Target, a Roadblock/LAMTOR2 domain-containing protein from Cyanophyceae: MIGAAVFDLSGLPKEYFTSTNGATSTTTTWVQTTFQALGLRSLLSSSLQVDGFRHAVIQGEGYSALVVKQSGRYIALLTNQQDIMSLGESFIQWARQFEPAELRANPRFRVT

Starting nanobody binder, numbered sequentially along its chain: EVQLVESGGGLVQAGGSLRLSCVASGIDFSLKFHAWYRQPPGNERDWVATISSYGTHYADSVKGRFTVSRDNAKNTLYLQMNSLEPEDTATYYCWDLFDDIWGQGTLVTVSS

Predicted structure:
């Protein structure tokens, strides 16, 4: 996991965590992309009256993001594992219960 | 730095059993999401099993034959493989979500 972000229900980023592993230029771009995707999803839900949000996967070259809804917020998890969908329901269920604030105690991450 | 080292692979006859180990060095294993993958000769890497703080999940092809477990005191992930079949022949990898790293793999060969 190279990053995590917390968004309010309007999709506004509230807090995000980045790996200290000399990673990469992904520090702000993926958060902005996730914000835009959540905005687009909200427009589609309103306009098309589609079902509520379950989860979303954003697959890029060299990384993937899983976005899940938790009680009163969205969280996004960024990883170098390009095929996170192979992990299936187990990853989604874990992500729905994961507390990003645990990363404050992990020396591999910093709050940005 | 986190490193993953798989071991316990080898040659086994069909119907036999093996236990693979994945030893982690570095950060506390109890906070991690982990998976086993396998890569058959000449094929893509396939997901096998997942273990996290919320449970375990298995690919349909291994359900009832394979069991994933962990020992947090030893920072070790296990894959118990029973009733092995020739199609289980592959290099087996462990993967760690938080560090986005793979082990070097351990070869399992199942002969008929």
């Amino acid at each position: 996991m190279i990053g995590a972000a917390v968004f309010d229900l309007s999709g506004l980023p509230k807090e995000y965590f980045t790996s200290t592993n000399g990673a990469t230029s992904t520090t702000t771009t993926w958060v902005q992309t996730t914000f835009q995707a959540l905005g687009l999803r909200s427009l589609l839900s309103s306009s098309l009256q589609v079902d509520g949000f379950r989860h979303a996967v954003i697959q890029g070259e060299g990384y993937s993001a899983l976005v899940v809804k938790q009680s009163g917020r969205y969280i996004a998890l960024l990883t170098n594992q390009q095929d996170i969908m192979s992990l299936g329901e187990s990853f989604i269920q874990w992500a729905r219960q994961f507390e990003p604030a645990e990363l404050r105690a992990n020396p591999r991450f910093r709050v940005t | 730095e986190v490193q993953l080292v798989e071991s316990g692979g080898g040659l086994v006859q069909a119907g036999g059993s093996l236990r693979l180990s994945c030893v982690a060095s570095g950060i506390d294993f109890s906070l991690k999401f982990h998976a086993w993958y396998r890569q058959p000769p000449g094929n893509e890497r396939d997901w096998v099993a997942t273990i996290s703080s919320y449970g375990t999940h298995y690919a349909d092809s291994v359900k009832g034959r394979f069991t994933v477990s962990r020992d947090n005191a030893k920072n070790t992930l296990y894959l118990q493989m029973n009733s092995l079949e020739p199609e289980d022949t592959a290099t087996y990898y462990c993967w760690d979500l938080f560090d986005d790293i793979w082990g070097q793999g351990t070869l399992v060969t199942v002969s008929s």

All structures and binding outcomes were computed, and none was tested by experiment.

## Step 1: I27R, A35S, Y54S, L97V

In the starting binder, Ile27 lay against target Arg108, Ala35 grazed target Leu87, and Tyr54 covered target Trp94 and Gln97. Binder Leu97 paired its backbone with target Met1 and contacted target Met1, Phe91 and Trp94. When all four were substituted, predicted binding weakened greatly, and the starting design remained the template. No reliable complex emerged. The shorter valine may have underfilled a hydrophobic site, although its effect was not isolated.

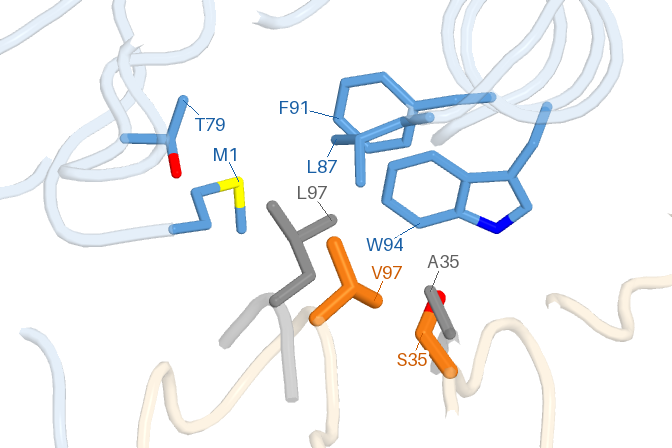
L97V and A35S near target Met1, Leu87, Phe91 and Trp94, with old side chains gray, new ones orange and target residues blue. These views use one predicted model apiece and draw its polar contacts as dashes; the text counts only contacts that most of the models share.

## Step 2: F33S, T50S, D99Q

Binder Phe33 had rested on target Leu87, Ser90, Phe91 and Trp94, while binder Thr50 skirted that patch and binder Asp99 formed a salt bridge with target Arg108. Grafting these substitutions onto the template greatly loosened its modelled grip, and they were dropped. The variant could not be placed with confidence, perhaps because it lost nonpolar surface and a charge pair together.

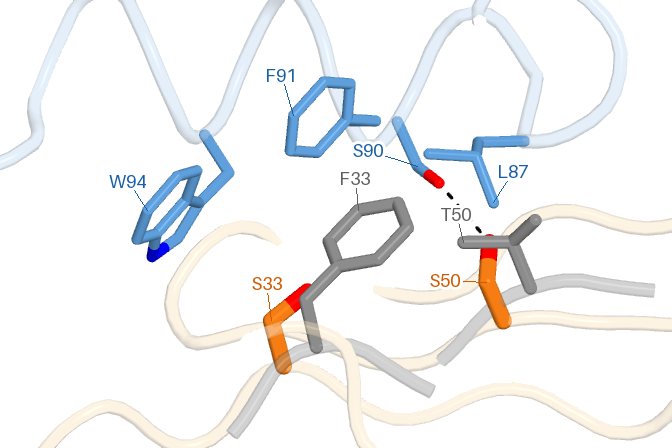
F33S and T50S beside target Leu87, Ser90, Phe91 and Trp94.

## Step 3: K32R, H57D, L97F

Binder Lys32 had no stable partner, binder His57 brushed target Ser90, and binder Leu97 sat among target Met1, Phe91 and Trp94. Predicted binding after these substitutions improved, and the variant became the template.

Binder Phe97 kept leucine's contacts and also reached target Leu77 and Thr79. Binder Asp57 met target Gly88 and hydrogen-bonded to the backbone of target Glu89 and Ser90 and to the latter's hydroxyl, whereas binder Arg32 only grazed target Trp94. The ring probably filled the hydrophobic site better, and a carboxylate suits the exposed amides near a helix start, but these contributions were not separated.

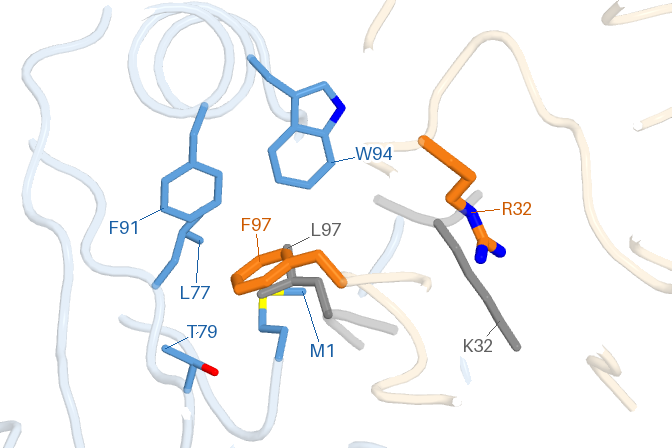
L97F and K32R with target Met1, Leu77, Thr79, Phe91 and Trp94.

## Step 4: Y54E, T56R, D99S

Binder Tyr54 had spanned target Gln93, Trp94 and Gln97, binder Thr56 had skimmed target Ser90, and binder Asp99 had paired with target Arg108. Computed binding was worse than that of the template, which was retained. Binder Glu54 and Arg56 kept their predecessors' neighbours, but binder Ser99 scarcely reached the target. The missing salt bridge or the loss of aromatic packing could have been responsible.

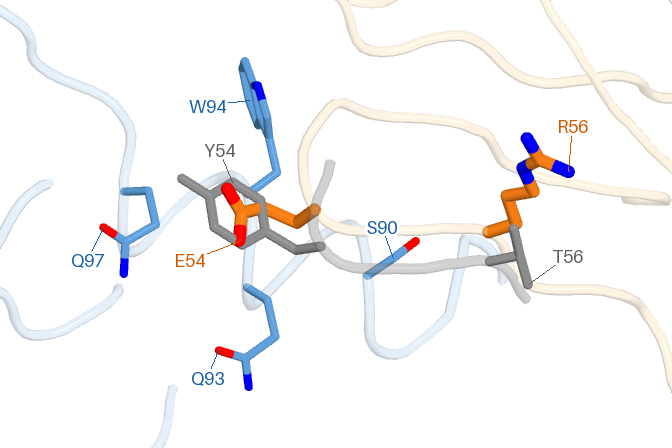
Y54E and T56R near target Ser90, Gln93, Trp94 and Gln97.

## Step 5: F33W, S52N, Y54L

Binder Phe33, Ser52 and Tyr54 had all contacted target Trp94. With these substitutions adopted, the target was expected to be held far more weakly, so the template stood. No dependable binding geometry was found. Reshaping three neighbours of one indole ring, and enlarging two of them, may have spoiled the fit.

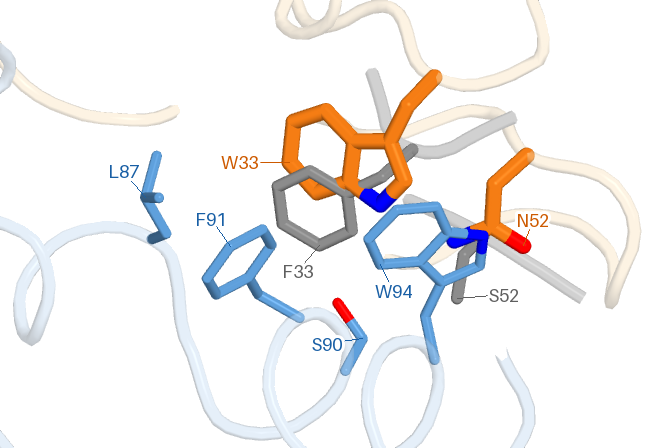
F33W and S52N beside target Leu87, Ser90, Phe91 and Trp94.

## Step 6: T50F, F98Y

Binder Thr50 had hydrogen-bonded to target Ser90 and the backbone of target Leu87. Binder Phe98 had lain against target Met1, Phe98, Glu102, Leu103 and Asn106. The pair, compared with the template, was predicted to reduce affinity and was not kept. Binder Tyr98 gained a hydrogen bond to target Asn106, but binder Phe50, although still touching target Leu87, made neither of threonine's bonds. That loss plausibly outweighed the gain.

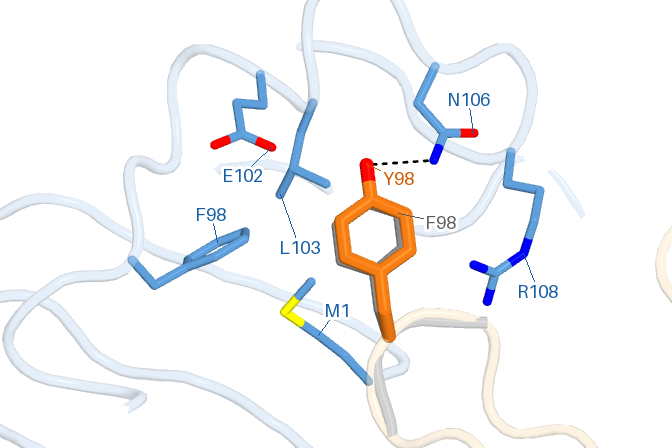
F98Y among target Met1, Phe98, Leu103, Asn106 and Arg108.

## Step 7: R32I, D100I

Binder Arg32 had grazed target Trp94, and binder Asp100 had lightly contacted target Met1, Ile2, Asn80, Gln81 and Arg108. When both became isoleucine, modelled binding weakened sharply, and the template was unchanged. Binder Ile100 settled against target Ile2 and Asn21, while binder Ile32 stayed peripheral. The contacts did not explain so large a decline.

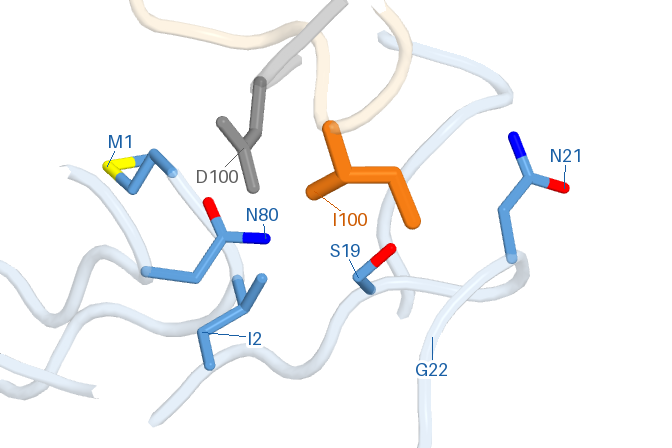
D100I near target Met1, Ile2, Asn21 and Asn80, with the old binder laid onto the new pose.

## Step 8: Y54H, F97V, D100E

Binder Phe97 had filled the site lined by target Met1, Leu77, Thr79, Phe91 and Trp94. Binder Tyr54 had covered target Gln93, Trp94 and Gln97, and binder Asp100 was only loosely engaged. Introducing the substitutions greatly loosened the template's predicted grip, and they were discarded. No convincing pose resulted. As in step 1, valine may have been too short for binder position 97, though again it was not tested alone.

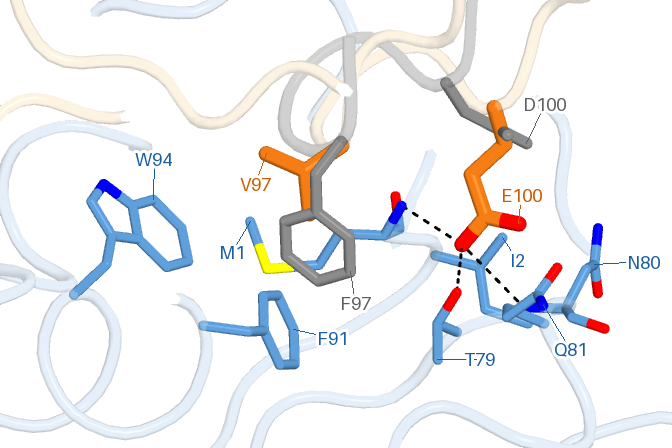
F97V and D100E with target Met1, Thr79, Asn80, Phe91 and Trp94.

## Step 9: S52W, F98H

Binder Ser52 had touched target Trp94, and binder Phe98 had occupied the patch around target Met1, Phe98 and Leu103, its backbone bonded to target Arg108. Predicted binding after these substitutions was reduced, and the template was kept. Binder Trp52 spread across target Ser90, Gln93, Trp94 and Gln97, apparently at the expense of binder Tyr54, which lost target Gln93 and Trp94. Binder His98 covered less of its patch and lacked the backbone bond.

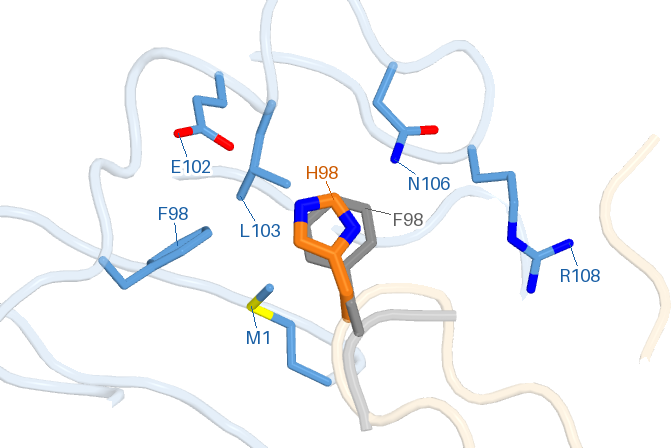
F98H beside target Met1, Phe98, Leu103 and Arg108.

## Step 10: F33V, D57L

Binder Phe33 had contacted target Leu87, Ser90, Phe91 and Trp94, and binder Asp57 had bonded to target Glu89 and Ser90. Computed binding was far worse than that of the template, and neither substitution advanced. Binder Val33 retained only target Phe91 and Trp94, binder Leu57 made merely glancing contacts, and binder Thr50 lost its hydrogen bonds. Leucine's side chain cannot accept hydrogen bonds, so disruption of this polar network was a likely contributor.

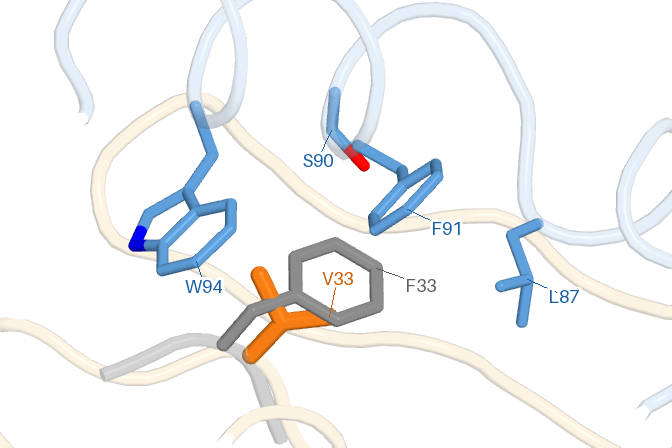
F33V near target Leu87, Ser90, Phe91 and Trp94.

## Step 11: F33K, F97R

Binder Phe33 and Phe97 had both pressed against target Phe91 and Trp94. With lysine and arginine in their places, the target was expected to be held much more weakly, and the template stayed. No trustworthy complex was obtained. Burying two positive charges on a hydrophobic surface probably carried a heavy desolvation cost.

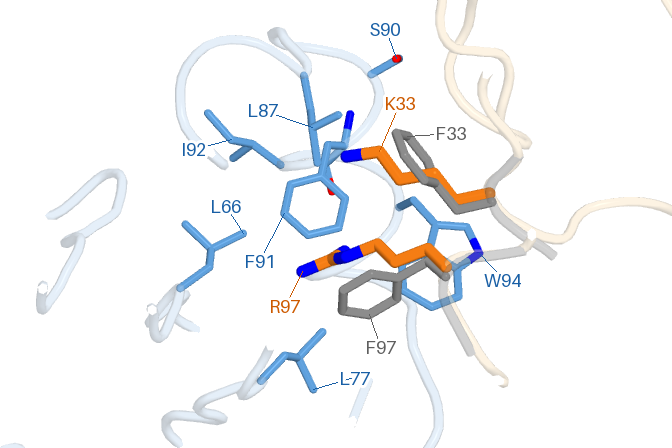
F97R and F33K near target Leu77, Leu87, Phe91 and Trp94, with the variant laid onto the earlier design's pose.

## Step 12: R32Y, D57N, W95D

Binder Arg32 had brushed target Trp94, binder Asp57 had bonded to target Glu89 and Ser90, and binder Trp95 had rested on target Gln81 and Leu87. Relative to the template, the set was predicted to reduce affinity greatly and was rejected. Binder Tyr32 gained contacts with target Phe98 and Asn106, but binder Asn57 bonded only to the backbone of target Leu87, and binder Asp95 found no lasting partner. Either loss could have driven the decline.

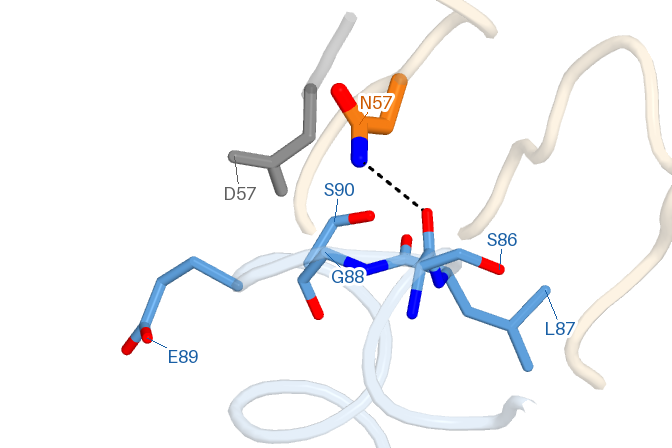
D57N alongside target Ser86, Leu87, Gly88, Glu89 and Ser90.

## Step 13: F33P, F98I

Binder Phe33 had lain on target Leu87, Ser90, Phe91 and Trp94, and binder Phe98 on target Met1, Phe98, Glu102, Leu103 and Asn106. When both rings were replaced, predicted binding strengthened, and this variant became the template.

Binder Pro33 kept target Phe91 and Trp94, while binder Ile98 met target Met1, Trp94 and Phe98. New hydrogen bonds joined binder Ser52 and Gly55 to target Ser90, and binder Asp99 to target Asn106, although binder Thr50 lost its bond to target Ser90. The smaller nonpolar residues may together have let the loops seat more closely.

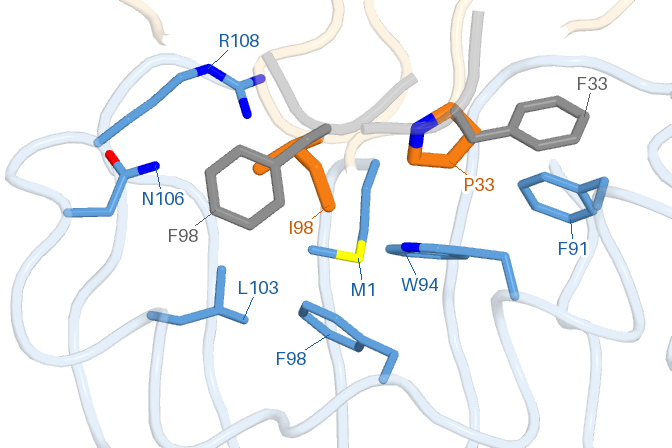
F98I and F33P with target Met1, Phe91, Trp94 and Phe98.

## Step 14: F97I, D100E

Binder Phe97 had contacted target Met1, Leu77, Phe91 and Trp94, and binder Asp100 had hydrogen-bonded to target Asn80. Grafting the pair onto the template greatly loosened its computed grip, so it was not carried forward. Binder Ile97 preserved the backbone pairing with target Met1 but packed only against target Phe91. Binder Glu100 bonded to target Met1, Ile2, Thr79 and Asn80, yet these polar contacts apparently could not offset an underfilled hydrophobic site.

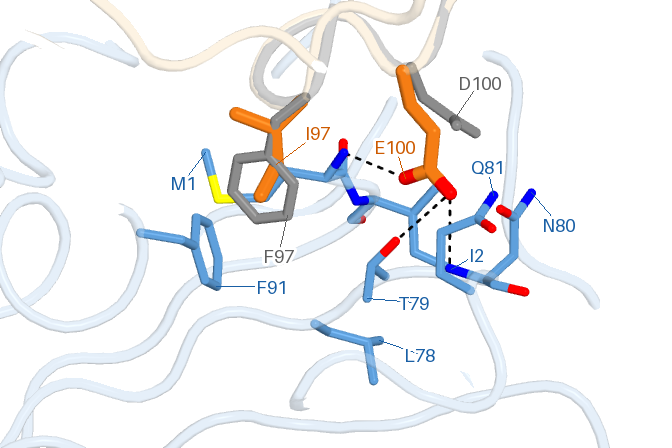
D100E and F97I near target Met1, Ile2, Thr79, Asn80 and Phe91.

## Step 15: F29L, L31K, S52T, D100N

Binder Phe29 had no consistent contact, and the backbone of binder Leu31 bonded to target Trp94. Binder Ser52 touched target Trp94 and bonded to the backbone of target Ser90, while binder Asp100 bonded to target Asn80. Predicted binding after the four substitutions improved, giving a new template.

All those hydrogen bonds survived, and binder Leu29 remained unengaged. Binder Thr52 added packing against target Ser90, so its extra methyl group may have helped, though it was not tested separately. Binder Arg32 now lay near target Arg108, a potentially repulsive pairing.

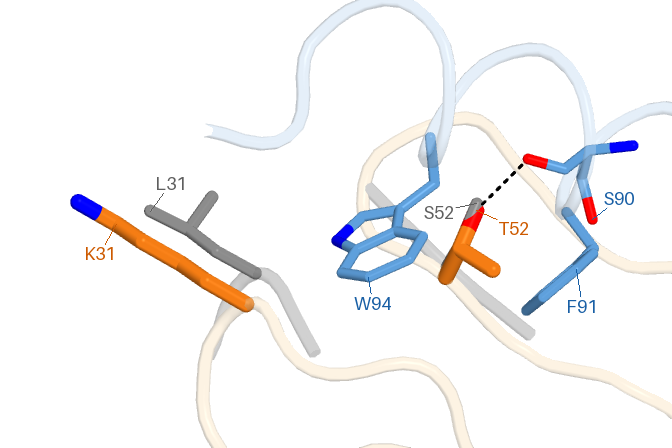
S52T and L31K beside target Ser90, Phe91 and Trp94.

## Step 16: G55E, D99Q

The backbone of binder Gly55 had bonded to target Ser90, and binder Asp99 had engaged target Asn106 and Arg108. Modelled binding was worse than that of the template, which was retained. Binder Gln99 kept both neighbours but lacked the salt bridge. Binder Glu55 touched target Ser90 without bonding to it, and binder Thr52 also lost its bond there. Lost charge pairing or a loop conformation dependent on glycine could have accounted for the result.

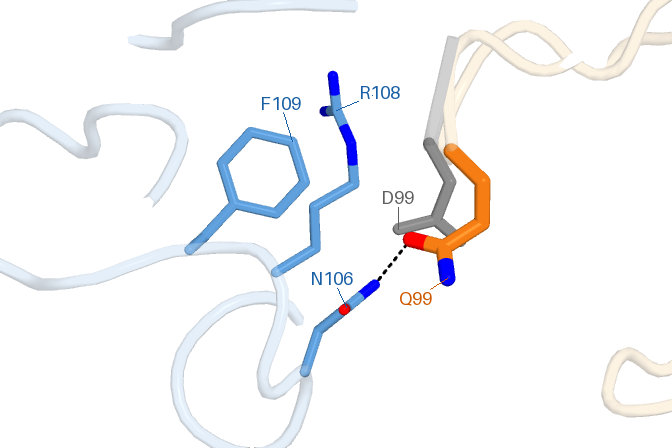
D99Q with target Asn106, Arg108 and Phe109.

## Step 17: I27L, R32I, T52G, I98Q

Binder Ile27 and Arg32 had lain near target Arg108, binder Thr52 against target Ser90 and Trp94, and binder Ile98 against target Met1, Trp94 and Phe98. With these substitutions adopted, the target was expected to be held far more weakly, and they were dropped. Binder Leu27 and Gly52 made no sustained contact, binder Ile32 grazed target Trp94, and binder Gln98 met target Met1 and Leu103. Lost packing around target Trp94 probably outweighed any relief of charge repulsion.

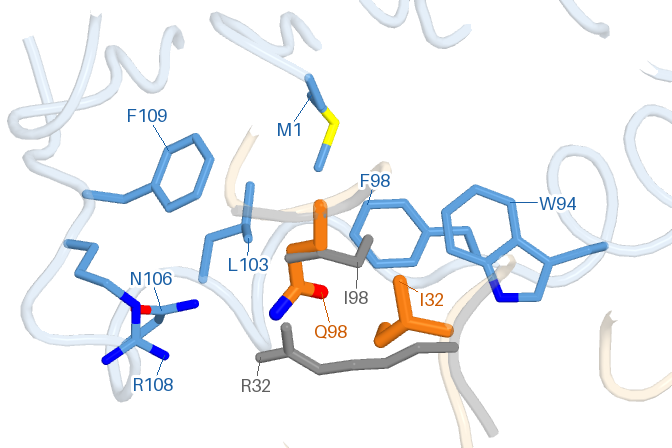
I98Q and R32I near target Met1, Trp94, Phe98, Leu103 and Arg108.

## Final design and interface preferences

The best design overall came from step 15 and was predicted to bind far better than the starting nanobody. It carried F29L, L31K, K32R, F33P, S52T, H57D, L97F, F98I and D100N.

Final sequence: EVQLVESGGGLVQAGGSLRLSCVASGIDLSKRPHAWYRQPPGNERDWVATITSYGTDYADSVKGRFTVSRDNAKNTLYLQMNSLEPEDTATYYCWDFIDNIWGQGTLVTVSS

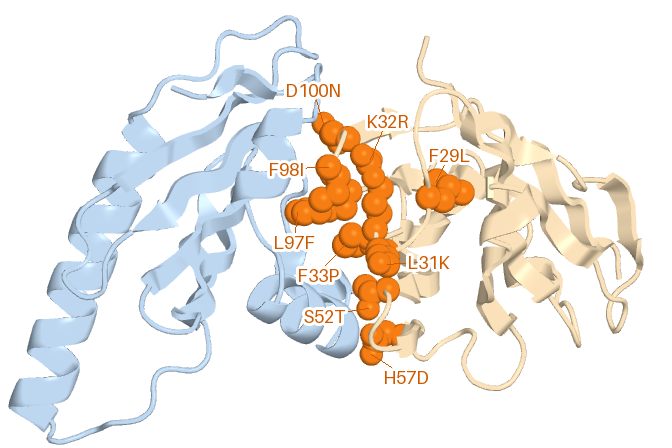
The whole final complex, with the target pale blue, the binder pale orange and side chains that differ from the start as orange spheres.

The predictions favored close nonpolar packing around target Met1, Leu77, Phe91 and Trp94. On the binder, this meant phenylalanine at position 97, its backbone paired with target Met1, and compact nonpolar residues at positions 33 and 98, here proline and isoleucine. Binder Tyr54 extended the cover over target Trp94, and binder Trp47 and Trp95 flanked target Leu87.

They also favored specific polar partners around that core. Binder Asp57, Thr50, Thr52 and Gly55 hydrogen-bonded to the target segment from Leu87 to Ser90, binder Asp99 paired with target Arg108, and binder Asn100 bonded to target Asn80.

Because substitutions always came in groups, individual preferences remained inferences. The predictions disfavored variants with β-branched or charged residues at binder position 97, polar residues at 33 or 98, bulky rings at 50 or 52, or loss of the aspartates at 57 and 99. Added contacts at the rim did not compensate when core packing or these polar anchors were lost.